# A minibinder against a Cytophagales RNA methyltransferase

The binder covers a patch of helices and loops on an RNA methyltransferase from Cytophagales, where lysines and arginines lie among hydrophobic and small polar residues. The sequence shown may be just one domain of the enzyme.

Target: MISKGLLKYIRSLQIKKYRLLHQAFTVEGEKSVAELLQSDFELETVLATEKFLLKHTHLLRKGFEVITVGEEELGKAGSMETNNAALAIAKMRPVPEFAWSQHPFILALDEVRDPGNLGTIIRIADWYGLTSIVLSESSADFYNQKVIAATMGSFTRITPHYVDLASFLEKRPQNVPVYGAALEGENVHRQDLQPQGVLVMGNESHGIRPEIMNLVSQPLHIPGRGGAESLNVGTATAILLDNFFRNIQ

Starting binder, 91 residues: MSLSLEELLRLVSGYDPDDDYYWIDFEGIMEYFKEKGIKEYEAYSSDGYRLVYDGDNIIRLYDPNGELLSTYDEDDDDDDDFYVFRIRKKR

Predicted starting complex, target first:
Amino acid sequence: MISKGLLKYIRSLQIKKYRLLHQAFTVEGEKSVAELLQSDFELETVLATEKFLLKHTHLLRKGFEVITVGEEELGKAGSMETNNAALAIAKMRPVPEFAWSQHPFILALDEVRDPGNLGTIIRIADWYGLTSIVLSESSADFYNQKVIAATMGSFTRITPHYVDLASFLEKRPQNVPVYGAALEGENVHRQDLQPQGVLVMGNESHGIRPEIMNLVSQPLHIPGRGGAESLNVGTATAILLDNFFRNIQ
Amino acid sequence: MSLSLEELLRLVSGYDPDDDYYWIDFEGIMEYFKEKGIKEYEAYSSDGYRLVYDGDNIIRLYDPNGELLSTYDEDDDDDDDFYVFRIRKKR
Repeated sequence: MISKGLLKYIRSLQIKKYRLLHQAFTVEGEKSVAELLQSDFELETVLATEKFLLKHTHLLRKGFEVITVGEEELGKAGSMETNNAALAIAKMRPVPEFAWSQHPFILALDEVRDPGNLGTIIRIADWYGLTSIVLSESSADFYNQKVIAATMGSFTRITPHYVDLASFLEKRPQNVPVYGAALEGENVHRQDLQPQGVLVMGNESHGIRPEIMNLVSQPLHIPGRGGAESLNVGTATAILLDNFFRNIQ
Repeated sequence: MSLSLEELLRLVSGYDPDDDYYWIDFEGIMEYFKEKGIKEYEAYSSDGYRLVYDGDNIIRLYDPNGELLSTYDEDDDDDDDFYVFRIRKKR
């Protein structure tokens, strides 16, 4: 049985201000919790079914409490309609000062506000081997449970840097190109792109803010052949990153 | 004056309209009312839930049938209360 105090605490972590107050977040479901258990995140508590614990015994480490619970208790605590596996409470990792020399290619997000889009983009960044992303302060919260779930475990490998994006770009080292997704940009397929510089992706509705676009030296366009007006930002991110990385050997 | 419940939750806690649930942060709502000097408030969700704050410093939450679901009284330290109340949205 989950204590009332623990249940109250877990539910509070659905709200950003309480996540920040406690420097903690929740992870739900078999895949995401198994990925978390294999990561360097510090855990507070794992609530898990007996089935999950038996299947994943080799992942259980010292330093956190493990509580065996039923599916009904997981459903009461979390946000998943059905959860027959686990729910974990983890501590947020410290975010080191961003070091330009350690990141030859940077994905930067300007007002990406949809948790599903952010989670998809984090998964794509992980796929291409990025270890950090840069986000405007107005972008969705990395530790929102919907974002975490949408990454499908990739949250464990990506460090989010929330910045004033204009200031961040203004302080870039000399000769760092800034690319941005824009309908009036250059055809991405006609560029000899290397994974160096910054790629900025914009808001789902209005794209990259004008003050940020002023810092974009090389706008890029994905040519379309049909009637759609635009692509989902996650989909566009995947296509653009593939063009930056496809010639890497 | 009043906002929809969804708009109040967006202002207080960053409500996501694609979430399957309303997450009612009673403490956050009370802090918001105090910050804005709000003494009375009434809001409905699009699916009929009703949040009421009137003169007695108690927030009351009602379901679409008018039944009381929860109350929040800042002066009551009862540990049995959920400070964040979960409601599954209608589809």

All structures and outcomes here come from computation, and none from experiment. Each mutant is built on and compared with the reference, the best design so far. Mutations are always in the binder.

## The binder's loops and the face of its sheet

Q: The starting design has no reliable pose, so its loop residues Asp18 and Asp79 have no defined partners. Do tyrosine in place of Asp18 and glutamate in place of Asp79 favour binding or disfavour it?

A: They are predicted to favour it, and this mutant becomes the reference. Tyr18 packs against the target's Arg113, Asp114 and Pro115, while Glu79 grazes its Lys4. A ring plausibly covers proline better than a short carboxylate does, though the two mutations share the credit.

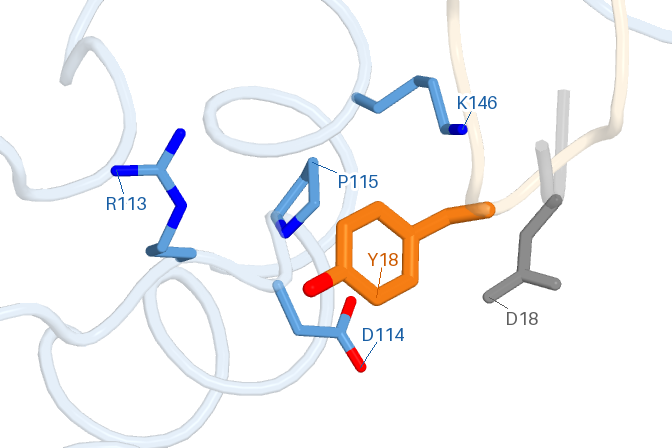
Tyrosine in place of Asp18 near the target's Arg113, Asp114, Pro115 and Lys146, with the old side chain gray, the new one orange and target residues blue. Dashes in these pictures mark polar contacts in a single prediction; the description keeps to bonds found in a majority of the models.

Q: Binder Tyr18 lies on that patch, and Phe82, in another loop, rests on the target's Leu7 and Arg11. Do leucine in place of Tyr18 and asparagine in place of Phe82 weaken binding?

A: No, predicted binding looks about the same, and the reference stays. Leu18 and Asn82 only brush the target's Lys146 and Lys8, respectively. The pose shifts: binder Ser13 settles on the target's Ile15, and Trp23 trades Ile15 for packing on Gln14 and Ser79. This may offset the lost ring contacts and the loss of binder Asp19's salt bridge.

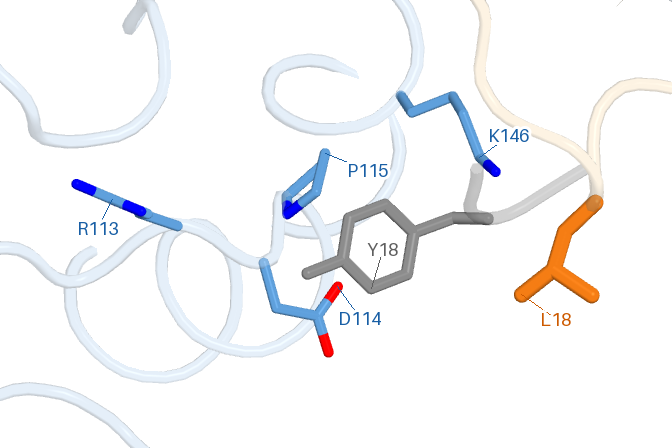
Leucine in place of Tyr18, with the target's Arg113, Asp114, Pro115 and Lys146.

Q: Trp23, on the binder's first strand, hydrogen-bonds to the target's Gln14 and packs on Ile15, while loop residue Tyr83 leans on the target's Lys8. Are threonine in place of Trp23 and tryptophan in place of Tyr83 an upgrade?

A: No, they are a predicted downgrade and are dropped. The mutant has no dependable pose. Threonine probably cannot cover the indole's footprint, although the bulkier ring at 83 may also interfere.

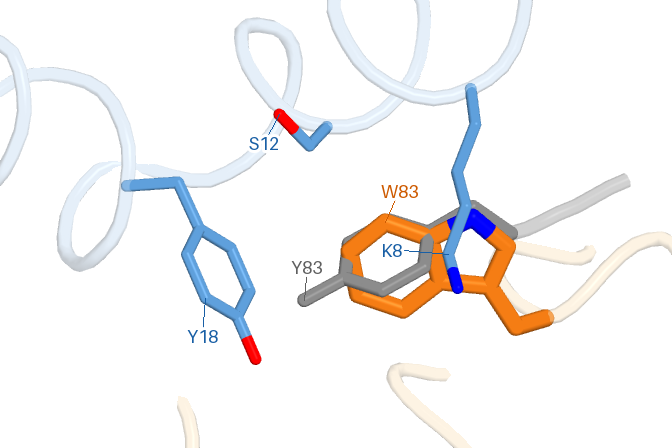
Tryptophan in place of Tyr83, with the target's Lys8, Ser12 and Tyr18.

Q: Binder Phe82 and Tyr83 together cover the target's Leu7, Lys8 and Arg11. Is the version with aspartate in place of each a better binder than the reference?

A: No, it is predicted to be far poorer and is discarded. No clear pose emerges. Despite the positive charges nearby, losing both rings at once may remove too much packing.

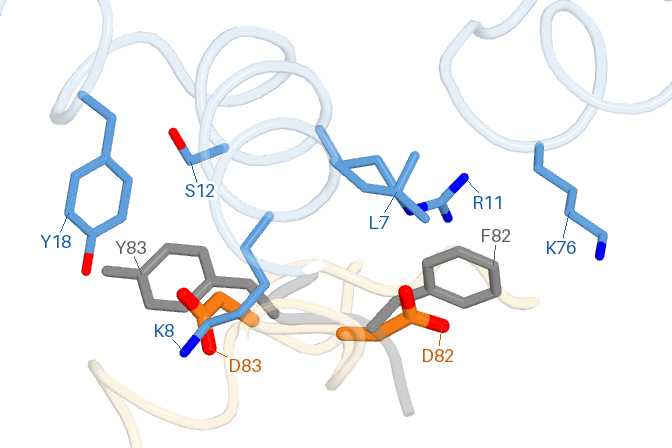
Aspartates in place of Phe82 and Tyr83, laid onto the reference pose near the target's Leu7, Lys8 and Arg11.

Q: Gly28, in the binder's second helix, just reaches the target's Lys17 and Tyr18, and Phe82 packs on its Leu7 and Arg11. Do histidine in place of Gly28 and leucine in place of Phe82 favour binding or disfavour it?

A: They strongly disfavour it in the prediction, so the reference stays. The binder's placement becomes uncertain. Histidine may crowd a spot where glycine fits, or leucine may suit the site poorly.

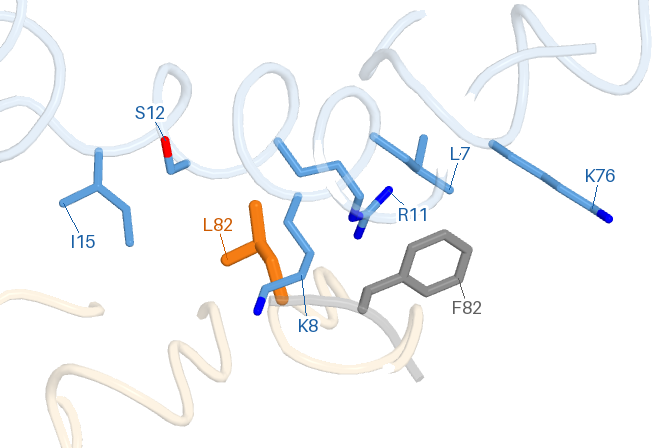
Leucine in place of Phe82, laid onto the reference pose near the target's Leu7, Lys8 and Arg11.

Q: Binder Asp19 forms a salt bridge with the target's Lys146, Glu31 and Glu79 graze its Lys17 and Lys4, and Phe82 covers its Leu7 and Arg11. Does putting serine in place of Asp19, phenylalanine in place of Glu31, aspartate in place of Glu79 and leucine in place of Phe82 weaken binding?

A: Yes, predicted binding falls sharply, and the set is dropped. There is no reliable pose. Leu82 appears again, which makes it a suspect without isolating it.

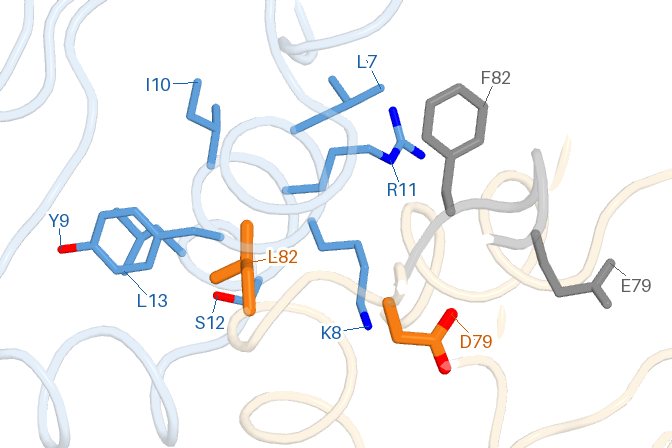
Leucine in place of Phe82 and aspartate in place of Glu79, laid onto the reference pose near the target's Leu7, Lys8 and Arg11.

Q: Binder Asp19 pairs with the target's Lys146, while Ile87, on the sixth strand, has no lasting contact. Are serine in place of Asp19 and valine in place of Ile87 an upgrade?

A: Yes, they are a predicted upgrade and enter the reference. Neither new residue holds the target, but the pose shifts. Binder Asp16 swaps a salt bridge with the target's Lys146 for a hydrogen bond to Asn144, and binder Tyr18 gains a backbone hydrogen bond to Lys146. Trp23 gains packing on the target's Gln14 as Phe82 leaves its Arg11. The benefit seems to come indirectly, from this reseating.

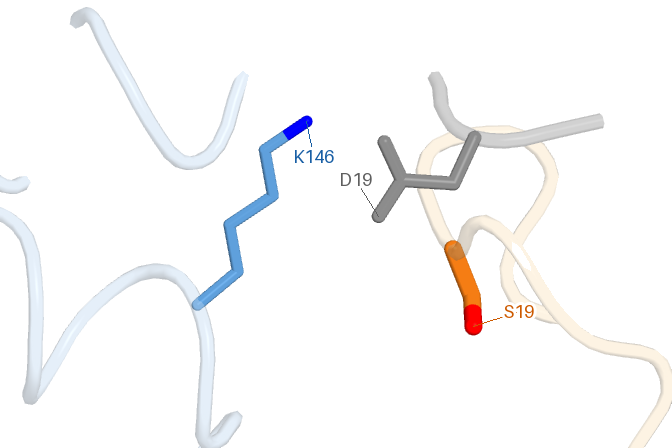
Serine in place of Asp19, with the target's Lys146.

## The central strand and its neighbours

Q: Binder Trp23 now spans the target's Arg11, Gln14, Ile15 and Ser79, and Phe82 rests on its Leu7. Does asparagine in place of Trp23, with methionine in place of Phe82, make a better binder?

A: No, the computed binding is poorer, and the reference stays. Asn23 keeps only the target's Ile15, and Met82 merely skims its Lys8. As with threonine, a small side chain seems unable to replace the broad indole, though the change at 82 may contribute.

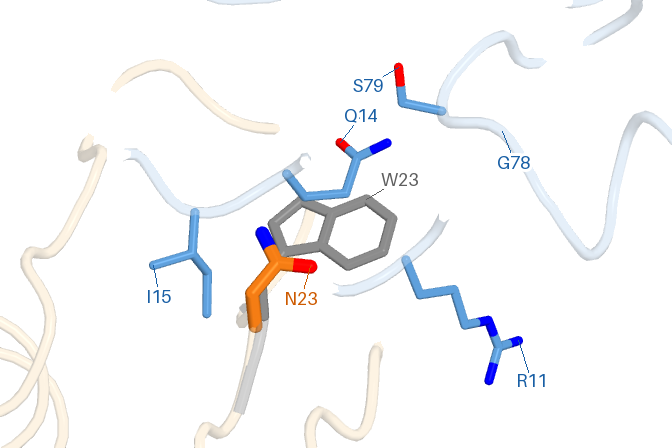
Asparagine in place of Trp23, with the target's Arg11, Gln14, Ile15 and Ser79.

Q: Asp25, on the binder's first strand, packs on the target's Ile15 and Tyr18, hydrogen-bonds to that tyrosine and forms a salt bridge with Lys17. Binder Arg88, on the sixth strand, pairs with the target's Glu81. Do histidine in place of Asp25 and asparagine in place of Arg88 favour binding or disfavour it?

A: They are predicted to disfavour it heavily and are discarded. The pose becomes unreliable. Each mutation removes a charge that complements the target, so either or both may be responsible.

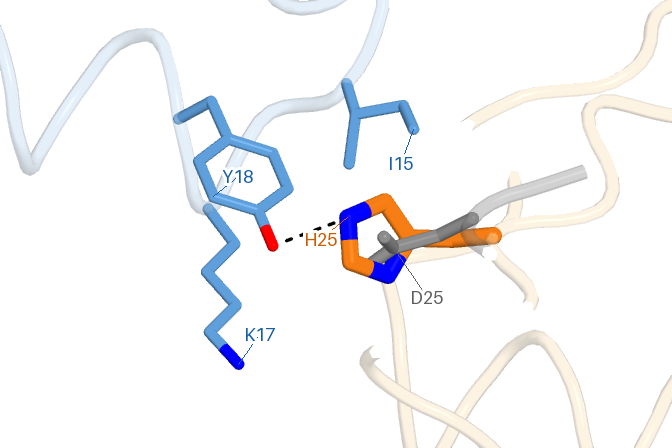
Histidine in place of Asp25, with the target's Ile15, Lys17 and Tyr18.

Q: In the binder's acidic loop, Asp77 and Glu79 lightly touch the target's Lys8 and Lys4. Do asparagine in place of Asp77 and leucine in place of Glu79 weaken binding?

A: No, modelled binding looks unaffected, and the reference stays. Asn77 has no stable partner, and Leu79 still grazes the target's Lys4. These peripheral charges appear dispensable.

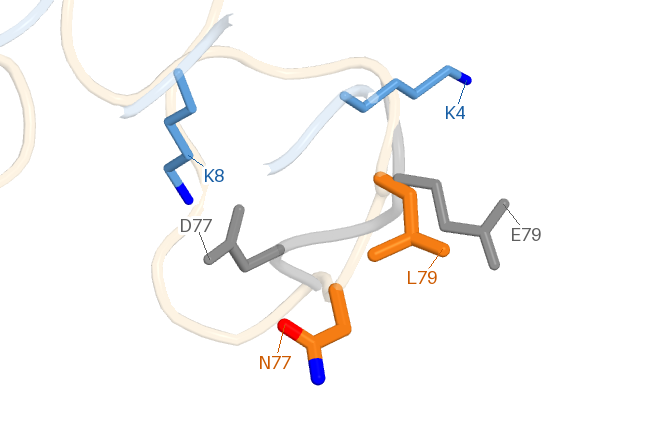
Leucine in place of Glu79 and asparagine in place of Asp77, with the target's Lys4 and Lys8.

Q: Binder Trp23 covers the target's Arg11, Gln14, Ile15 and Ser79. More lightly, binder Ser13 meets the target's Ile15 and Lys17, Glu79 its Lys4, and Phe85 its Arg11. Are asparagine in place of Ser13, aspartate in place of Trp23, aspartate in place of Glu79 and leucine in place of Phe85 an upgrade?

A: No, they are a steep predicted downgrade and are dropped. No trustworthy pose remains. Losing Trp23 is the likeliest cause, in keeping with its other replacements, but the companion mutations cloud the picture.

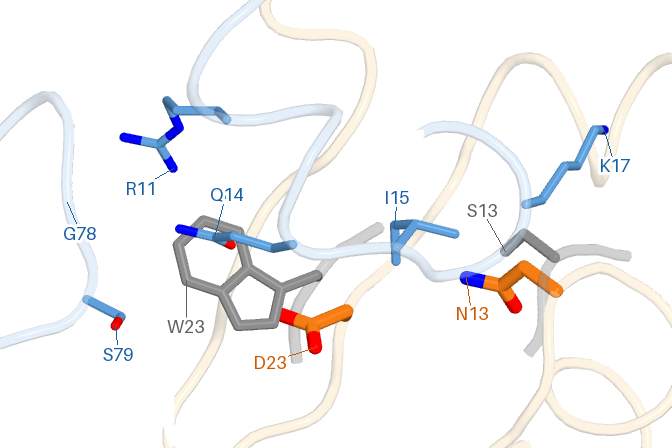
Aspartate in place of Trp23 and asparagine in place of Ser13, with the target's Arg11, Gln14, Ile15 and Lys17.

## The flanking loops and the rim

Q: Binder Tyr18 packs on the target's Arg113, Asp114 and Pro115 and makes a backbone hydrogen bond to Lys146, while Glu79 brushes the target's Lys4. Does aspartate in place of both Tyr18 and Glu79 make a better binder?

A: No, it is expected to bind far more poorly, and the reference stays. Restoring these starting residues leaves the pose undefined. Leucine has been tolerated at each position, so the trouble may be aspartate's short, charged side chain at either.

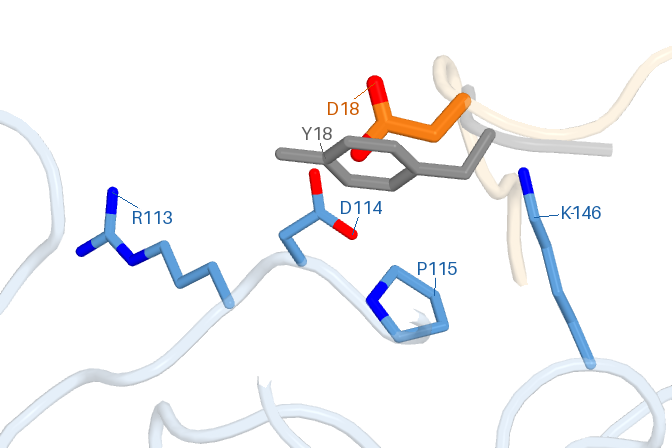
Aspartate in place of Tyr18, laid onto the reference pose near the target's Arg113, Asp114, Pro115 and Lys146.

Q: Binder loop residue Asp16 hydrogen-bonds to the target's Asn144, and Tyr21, on the first strand, packs on the target's Ser79. Do serine in place of Asp16 and phenylalanine in place of Tyr21 favour binding or disfavour it?

A: They disfavour predicted binding and are not kept. Phe21 preserves the packing, and binder Val12 gains a backbone hydrogen bond to the target's Lys17, but Ser16 loses hold of Asn144. That lost bond is the most visible explanation.

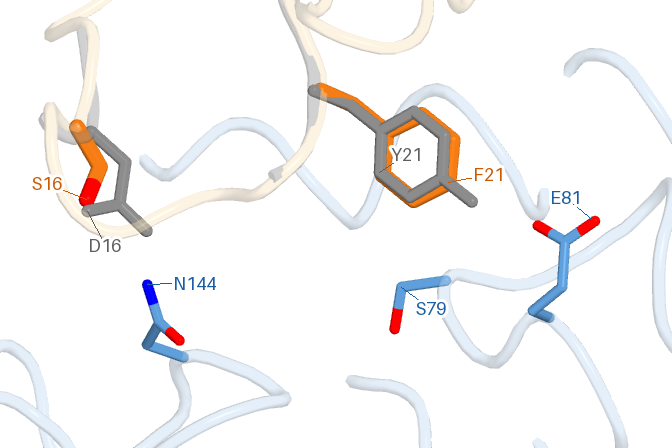
Phenylalanine in place of Tyr21 and serine in place of Asp16, with the target's Ser79, Glu81 and Asn144.

Q: Binder loop residue Gly14 has no steady partner, and Tyr83 packs on the target's Lys8. Do alanine in place of Gly14 and aspartate in place of Tyr83 weaken binding?

A: No, they are predicted to strengthen it and join the reference. Ala14 packs on the target's Ile15, Asp83 just reaches its Lys8, and binder Val12 gains the backbone hydrogen bond to Lys17. The added methyl plausibly improves hydrophobic cover. Asp83 is acceptable here, so its earlier setback may reflect its pairing with Asp82.

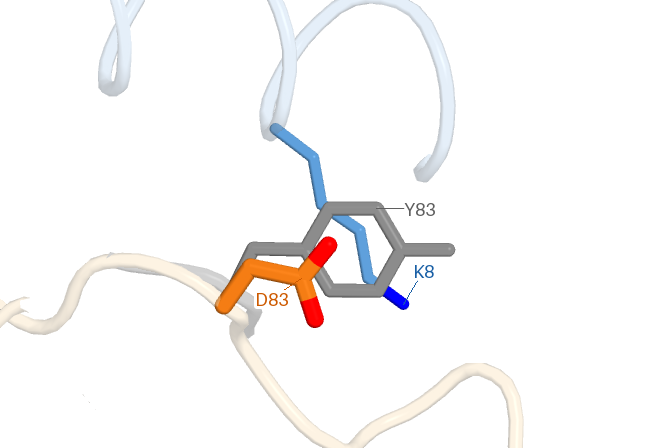
Aspartate in place of Tyr83, with the target's Lys8.

Q: Binder Ser13 skims the target's Ile15 and Lys17, and Glu27, in the second helix, skims the target's Tyr18. Binder Lys39 and Leu61 make no lasting contact. Are glycine in place of Ser13, proline in place of Glu27, threonine in place of Lys39 and methionine in place of Leu61 an upgrade?

A: Yes, they are a computed upgrade, and all are carried forward. Gly13 and Pro27 only graze the target's Ile15 and Tyr18, while Thr39 and Met61 have no steady partners. Binder Val84 gains a backbone hydrogen bond to the target's Arg11, and Tyr21 leaves its Ser79. The mutated residues' own contacts do not explain the gain.

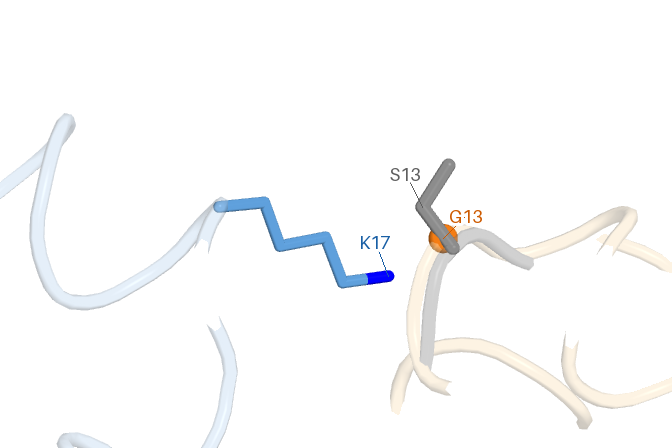
Glycine in place of Ser13, with the target's Lys17.

Q: Binder loop residue Asp56 has no stable contact, and Arg88 forms a salt bridge with the target's Glu81. Does asparagine in place of Asp56, with lysine in place of Arg88, make a better binder?

A: No, the two designs are on par in the prediction, and the reference stays. Asn56 remains unengaged and Lys88 keeps the salt bridge, suggesting that either positive side chain serves.

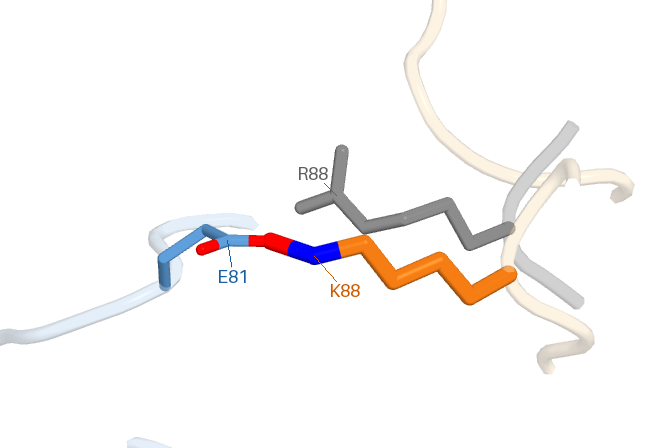
Lysine in place of Arg88, with the target's Glu81.

Q: Binder loop residue Glu74 has no steady partner, and Phe82 packs on the target's Leu7 and, once again, Arg11. Do tyrosine in place of Glu74 and glutamate in place of Phe82 favour binding or disfavour it?

A: Neither, the prediction suggests, so the reference stays. Tyr74 finds no lasting contact, while Glu82 forms a salt bridge with the target's Arg11. That pairing may make up for the lost packing.

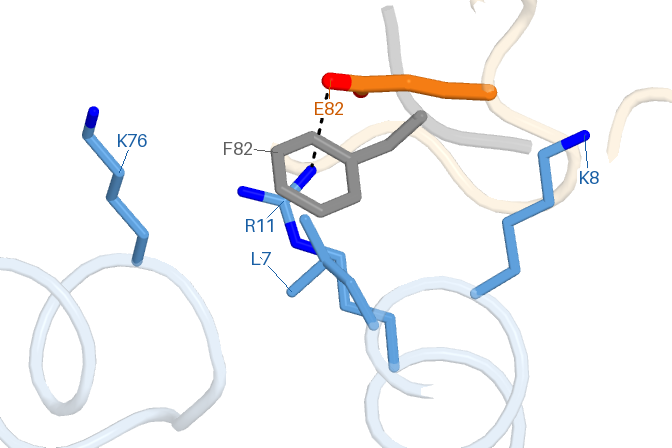
Glutamate in place of Phe82, with the target's Leu7, Lys8, Arg11 and Lys76.

## The whole interface

The best design is the mutant that introduces Gly13, Pro27, Thr39 and Met61. It also carries Ala14, Tyr18, Ser19, Glu79, Asp83 and Val87. Its modelled interface is confident, and its predicted binding is far better than the starting design's.

Final binder: MSLSLEELLRLVGAYDPYSDYYWIDFPGIMEYFKEKGITEYEAYSSDGYRLVYDGDNIIRMYDPNGELLSTYDEDDDDEDDFDVFRVRKKR

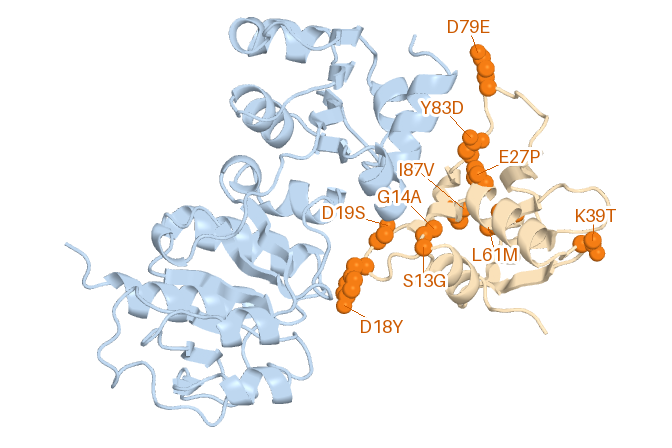
The final complex, with the target pale blue, the binder pale orange and side chains that differ from the start as orange spheres.

The predictions favour hydrophobic cover around the target's Ile15, supplied by a broad tryptophan at binder position 23, with Ala14 and Val84 alongside. On the flanks, they favour tyrosine at 18 against the target's Pro115, and phenylalanine at 82 against its Leu7 and Arg11, where glutamate does about as well.

Well-placed polar groups complete the modelled interface. Binder Asp25 meets the target's Lys17 and Tyr18, Asp16 meets its Asn144, and arginine or lysine at 88 meets its Glu81. Binder Val12, Tyr18 and Val84 add backbone hydrogen bonds, and Arg86 bonds to the backbone of the target's Gly75 and Gly78, despite lying near the like-charged Arg11. Acids at binder positions 77 and 79 reach the target's Lys4 but seem optional.

The predictions argue against small polar residues at binder position 23, aspartate at 18 or 79, leucine or aspartate at 82, and giving up Asp16 or the charges at 25 and 88. Each warning comes from combined mutations, so the individual blame remains an inference.